# Reading a nanobody interface through its mutants

Our target was thymidylate kinase from Alphaproteobacteria.

Target sequence: MLVEGPPDRWDAVTEALLHFAARRDHVQKTILPALEQGTWVISDRFADSTLAYQGYGHGLDHQLFYKLYAMVLGSFAPDITIILDAPAELGLQRAKLRGGSEDRYEAMTLAFHQRLRQGFLAIAAREPNRCHIVDATLDLNQVADVVLDLVLRNLKLSAT

Starting nanobody, numbered sequentially along the chain: QVQLQESGGGLVQAGGSLRLSCAASGSLRGLLMMGWYRQAPGKEREFVAAITAGGVPLYADSVKGRFTISRDNAKNTVYLQMNSLKPEDTAVYYCAVFILRRALIIYWGQGTQVTVSS

Predicted complex (target, then binder):
Amino acid sequence: MLVEGPPDRWDAVTEALLHFAARRDHVQKTILPALEQGTWVISDRFADSTLAYQGYGHGLDHQLFYKLYAMVLGSFAPDITIILDAPAELGLQRAKLRGGSEDRYEAMTLAFHQRLRQGFLAIAAREPNRCHIVDATLDLNQVADVVLDLVLRNLKLSAT
Amino acid sequence: QVQLQESGGGLVQAGGSLRLSCAASGSLRGLLMMGWYRQAPGKEREFVAAITAGGVPLYADSVKGRFTISRDNAKNTVYLQMNSLKPEDTAVYYCAVFILRRALIIYWGQGTQVTVSS
């Protein structure tokens, strides 16, 4: 029931529960079957987005987030996470231009995007081995080159 | 290149206090945050605290309320005030500086030992 645009549709706890329900379903129906077949899985969002948006953005208690994580996903986590970092002003501008369904009404405020950026930086600080930050102010081809290099370097390390 | 000078470790009794400092020098353009990690023998290095370039502090849950991170921008120095120390805080503490070029580069200090006796 998450929709773009409507303010106050869901509180932070309700949104977190909905996101975890969707992530559990995705893990069970798509991710795990693909991994069992030896296929790479790439996701543009996962549980870190919930911590950043609902936790840092909307003030959800972080301990509640981690308890929900353990209950719903257990120890399942990405092997590598790429965080595209940009100034909050640019992030807000890009969110407005996308107009996508995952752009909630809070994504339109500068203050929210400032908290969101700080949330992703905090996530990266907590898990520096898994999380990699890339300068998203680079042009698209440069970003793609940096991301590819990061993935290939980390694949070699984890493939041992 | 970034050079890090750590100081302030040592031996202290449980309930005591220590203050760590880390001075950064060299090219700091693109600084995102500075902070501390720690590693006890046989354990993985874990996050303790960080402060962003904008001055926002971040803490691990295990140290919230006991540790305070602060920064002197003029000296490019980050401080960790550690109060109410416990034996489980015993570890080598590493300063870390996060610099964003095209991708994030993390510069690590040499480490300073903190030992909390019971």

Every structure and binding effect here is a model prediction, and experiments might tell a different story.

## 1. Arg29Ser

Predicted binding strength for the Arg29Ser mutant seemed lower than for the starting design, so the arginine stayed. This position lay in the binder's CDR1 loop, where neither side chain made lasting contact with the target. The contacts gave us no explanation for the drop.

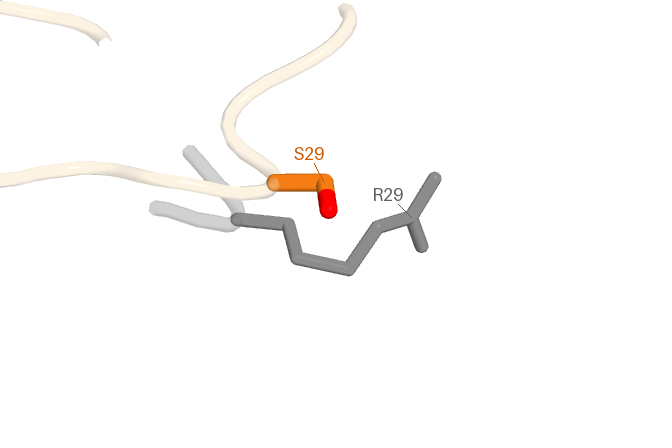
Arg29Ser, with the old side chain gray and the new one orange; target residues, blue in close-ups, were too distant to draw. These views use one predicted model apiece and draw its polar contacts as dashes; some don't hold up in repeat predictions, and the text doesn't count them.

## 2. Phe98Trp

As a result of Phe98Trp, predicted affinity was gained, and this became the best design so far. In CDR3, phenylalanine had rested against the target's helical Ala125. Tryptophan reached target Ala124 and Ile133 as well, although binder Met33 lost its contact with Ala125. The larger ring probably helped by covering more nonpolar surface.

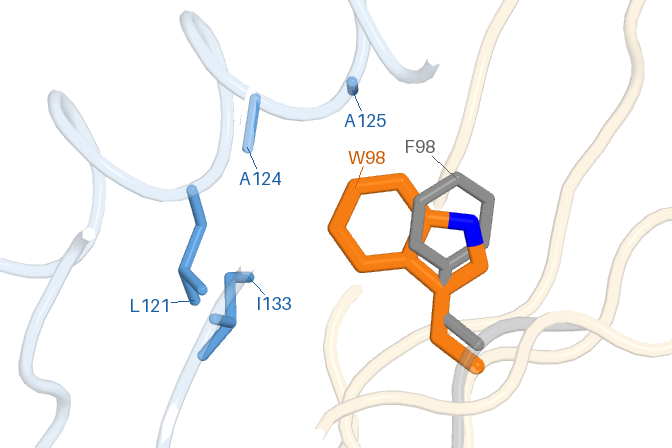
Phe98Trp beside target Leu121, Ala124, Ala125 and Ile133.

## 3. Arg102Tyr

Carrying Arg102Tyr, the binder was greatly impaired in predicted binding compared with the best design so far, and the mutation was dropped. Yet both versions of this CDR3 residue made a backbone hydrogen bond with target Asp135 and lay against Leu138 and Val146. The contacts left the loss unexplained, though arginine's charge or flexibility may have mattered.

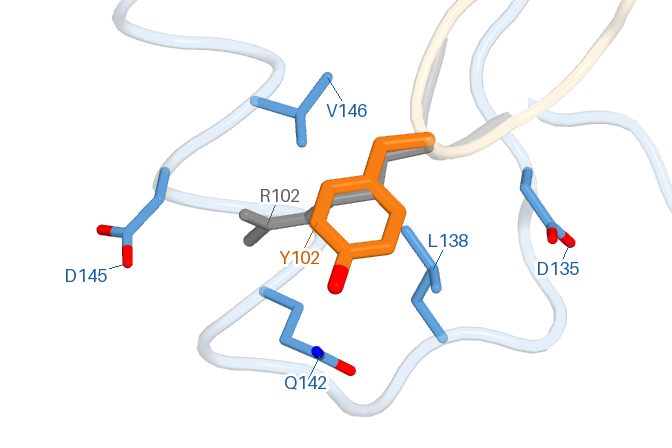
Arg102Tyr among target Asp135, Leu138, Gln142, Asp145 and Val146.

## 4. Leu58Asp, Trp98His and Leu104Gln

Relative to the best design so far, the mutant with Leu58Asp, Trp98His and Leu104Gln was predicted to bind better, and all three were carried forward.

Let's take them in turn. In CDR2, Asp58 kept leucine's contact with target Ala122 and added a salt bridge to Arg126. In CDR3, Gln104 preserved the packing and backbone pairing with target Ile133, and added a hydrogen bond to that residue's backbone. His98 gave up tryptophan's packing and only grazed target Ala125. Meanwhile, binder Met33 regained target Ala125, and binder Thr52 met target Gln118 with a hydrogen bond. The new polar contacts plausibly outweighed the lost ring contacts, but we cannot credit any one mutation.

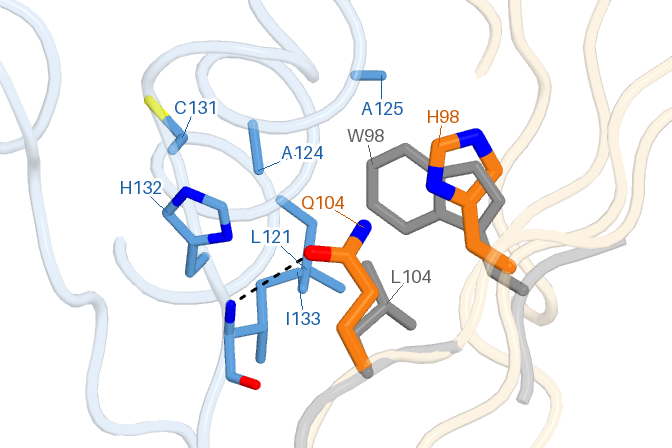
Leu104Gln and Trp98His with target Leu121, Ala124, Ala125, Cys131, His132 and Ile133.

## 5. Ala53Ser

Computed binding strength for Ala53Ser seemed higher than for the best design so far, so the serine was kept. Alanine, in CDR2, had no stable partner, and serine merely brushed target Gln118 and Leu121.

But notice its neighbours in the binder. The Gly54 backbone gained a hydrogen bond to target Gln118, and Val56 settled against target Tyr56. Thr52 shifted its packing from target Gln118 to Ala122, which binder Asp58 released. The benefit may therefore have come from a reseating of the loop.

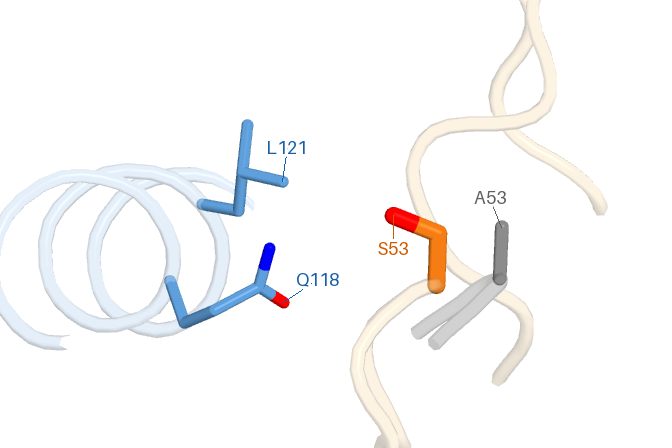
Ala53Ser near target Gln118 and Leu121.

## 6. Arg101Lys

With Arg101Lys, predicted affinity was neither gained nor lost, and the best design so far stood. Both side chains, in CDR3, only skimmed target Asp135. Exchanging one positive residue for another at so marginal a contact apparently mattered little.

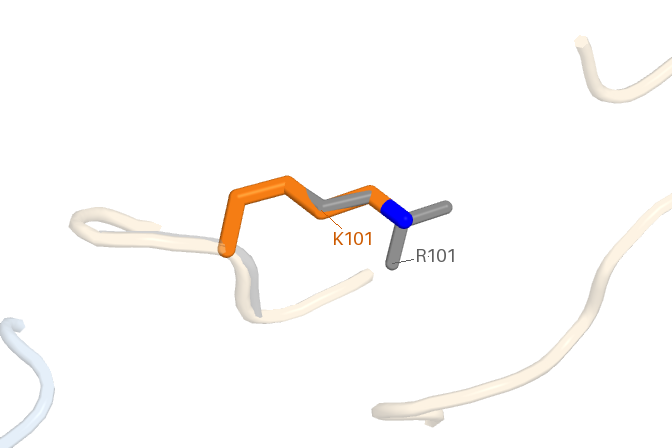
Arg101Lys, with no target residue near enough to draw.

## 7. Ser53Asp, Tyr59Asn and Leu100Ala

Carrying Ser53Asp, Tyr59Asn and Leu100Ala, the binder was essentially unchanged in modelled binding, and did not replace the best design so far. Asp53 turned serine's glancing contacts into a salt bridge with target Arg117 and a hydrogen bond to Gln118. Asn59, also in CDR2, kept the hydrogen bond to target Arg126, which came from the binder's backbone.

In CDR3, however, Ala100 lost all of leucine's packing against target Asp85, Ile133, Val134 and Asp135, while binder Ala103 picked up target Leu150. Gains and losses may have cancelled.

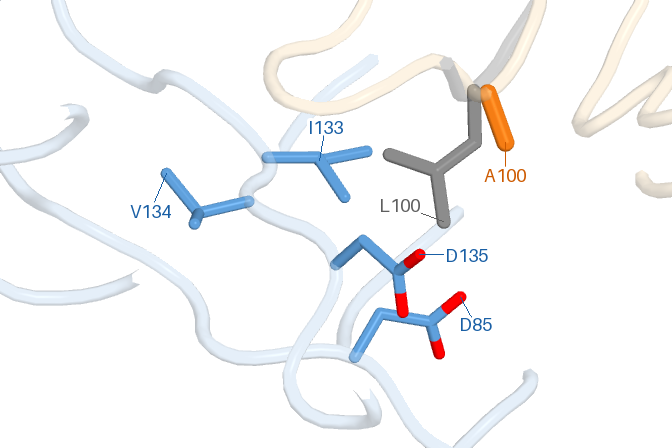
Leu100Ala facing target Asp85, Ile133, Val134 and Asp135.

## 8. Leu100Lys

Relative to the best design so far, Leu100Lys was predicted to bind about the same, and leucine stayed. Lysine formed salt bridges with target Asp85 and Asp135, plus a hydrogen bond to the Asp85 backbone. Why no gain? It also gave up leucine's contacts with target Ile133 and Val134, and came close to the target's positive Arg117. Those costs probably offset the attraction.

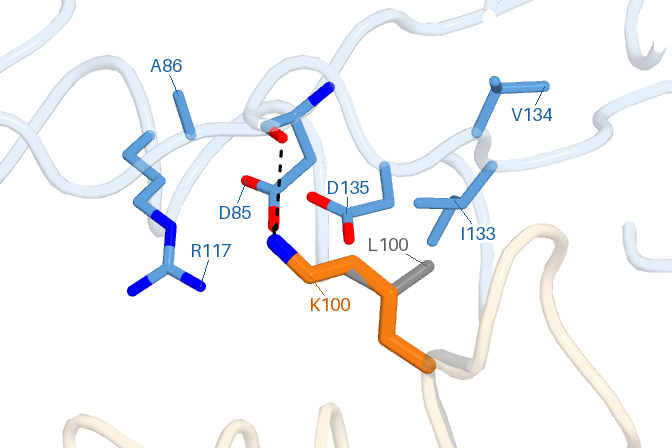
Leu100Lys among target Asp85, Arg117, Ile133, Val134 and Asp135.

## 9. Leu32Ser, Ser53Asp and Gly54Ser

Predicted binding strength for the mutant combining Leu32Ser, Ser53Asp and Gly54Ser seemed lower than for the best design so far, and it was set aside. In CDR1, Ser32 lost leucine's contact with target Ile133. In CDR2, Ser54 lost glycine's backbone hydrogen bond to target Gln118, and this time Asp53 scarcely reached target Arg117.

Binder Met33 also left target Ala124, and binder Thr52 left target Leu121 and Ala122, although some new packing appeared along that helix. Lost nonpolar contact and the missing hydrogen bond were both plausible causes, and this mutant could not separate them.

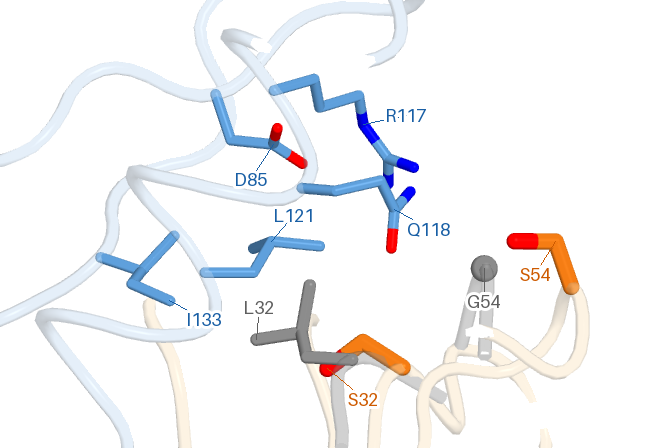
Leu32Ser and Gly54Ser with target Asp85, Arg117, Gln118, Leu121 and Ile133.

## 10. Arg29Ser, Arg101Lys and Ile105Val

As a result of Arg29Ser, Arg101Lys and Ile105Val, computed affinity was neither gained nor lost, so none was adopted. Binder positions 29, in CDR1, and 105, in CDR3, had no persistent target contact before or after. Position 101 still only brushed target Asp135.

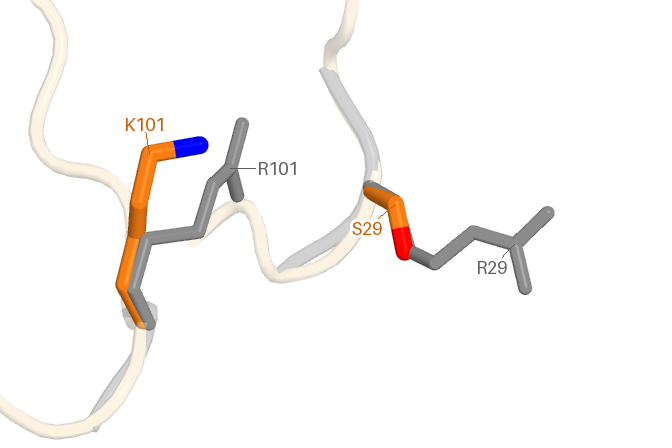
Arg101Lys and Arg29Ser, with no target residue within drawing distance.

## 11. Thr52Asn, Leu100Asn and Arg102Leu

Carrying Thr52Asn, Leu100Asn and Arg102Leu, the binder was severely impaired in predicted binding, and the best design so far stood. Asn52 kept the hydrogen bond to target Gln118 but lost threonine's packing against Leu121 and Ala122. Asn100 retained only target Asp135. Leu102 kept its backbone bond and its contact with target Leu138, but lost Val146.

Elsewhere, binder Gly54 and Val56 lost their respective links to target Gln118 and Tyr56, and binder Lys64 approached the like-charged target Arg126. The damage probably reflected this broad thinning of the interface.

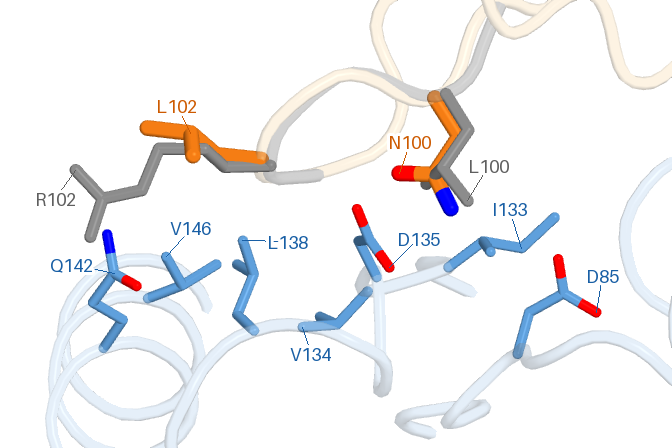
Arg102Leu and Leu100Asn with target residues including Asp85, Ile133, Asp135, Leu138 and Val146.

## 12. Ile105Val

Relative to the best design so far, Ile105Val was predicted to bind far worse, and was dropped. Isoleucine had made no lasting target contact, and the mutant could not be placed reliably on the target, leaving no new contacts to interpret. Remember that the same mutation was tolerated within mutant 10, so we should read this result cautiously.

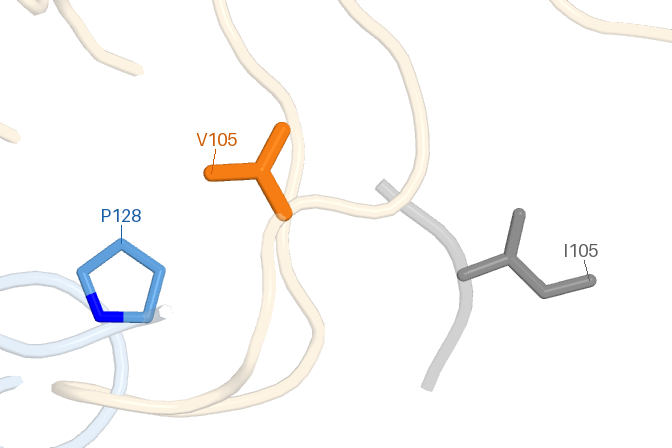
Ile105Val laid onto the earlier design's pose, near target Pro128.

## 13. Gly54Arg

Modelled binding strength for Gly54Arg seemed lower than for the best design so far, so glycine remained. Arginine leaned against target Gln118, but the backbone hydrogen bond to it disappeared. Binder Gln104 also lost its extra hydrogen bond to target Ile133. Serine had likewise broken the Gln118 bond in mutant 9, suggesting that this loop shape depended on glycine's backbone freedom.

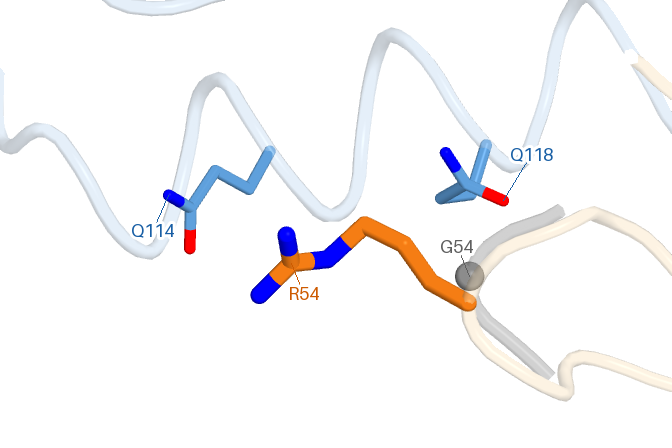
Gly54Arg beside target Gln114 and Gln118.

## 14. Leu32His

As a result of Leu32His, a great deal of predicted affinity was lost, and leucine was retained. Histidine did not hold leucine's contact with target Ile133. As in mutant 9, binder Met33 left target Ala124, and binder Thr52 left target Leu121 and Ala122, though here binder Leu31 gained contact with Leu121. Both polar replacements hinted that a hydrophobic residue at position 32 helped seat the surrounding loops.

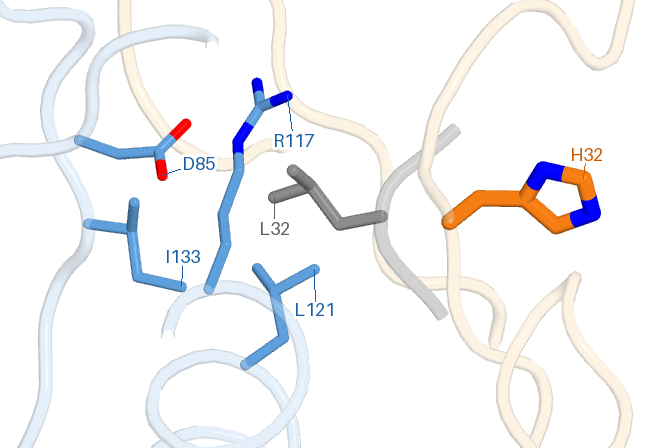
Leu32His with target Asp85, Arg117, Leu121 and Ile133.

## 15. Arg29Ser

Carrying Arg29Ser, the binder was about unchanged in predicted binding from the best design so far, and arginine stayed. Again, neither residue engaged the target. The penalty seen in the starting design did not recur, for reasons the contacts did not reveal.

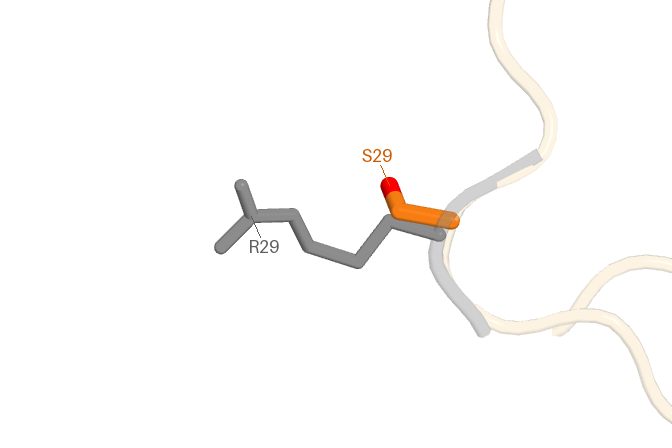
Arg29Ser, with no target residue close enough to show.

## What this target wants from a binder

The overall best was mutant 5, which differed from the start by Ala53Ser, Leu58Asp, Phe98His and Leu104Gln. It was predicted to bind far better than the starting nanobody, through a confidently modelled interface.

Final sequence: QVQLQESGGGLVQAGGSLRLSCAASGSLRGLLMMGWYRQAPGKEREFVAAITSGGVPDYADSVKGRFTISRDNAKNTVYLQMNSLKPEDTAVYYCAVHILRRAQIIYWGQGTQVTVSS

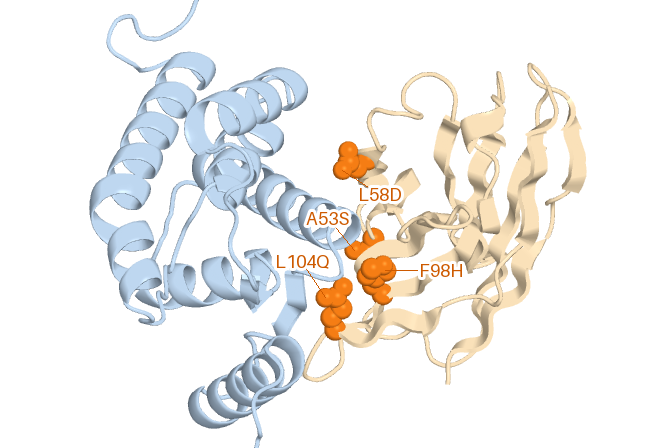
The final complex, with the target pale blue, the binder pale orange and side chains that differ from the start as orange spheres.

So what did the predictions favor? Along the target helix from Gln118 to Arg126, they favored packing from binder Met33, Tyr37, Phe47, Thr52 and Val56, together with well-placed polar partners. Binder Thr52 and Gly54 bonded to target Gln118, apparently helped by Ser53 between them, while an acidic Asp58 and the backbone of position 59 met target Arg126.

Along the target strand from Ile133 to Asp135, they favored backbone pairing through binder Arg102 and Gln104, with a hydrophobic Leu32 alongside. Binder position 100 accepted leucine or lysine. At position 98, tryptophan beat phenylalanine, but was dispensable alongside Asp58 and Gln104.

For the binder, the predictions argued against polar residues at 32, a side chain at 54, replacing Arg102 and, less certainly, shortening Ile105. New salt bridges did not reliably improve predicted binding when packing was lost in exchange.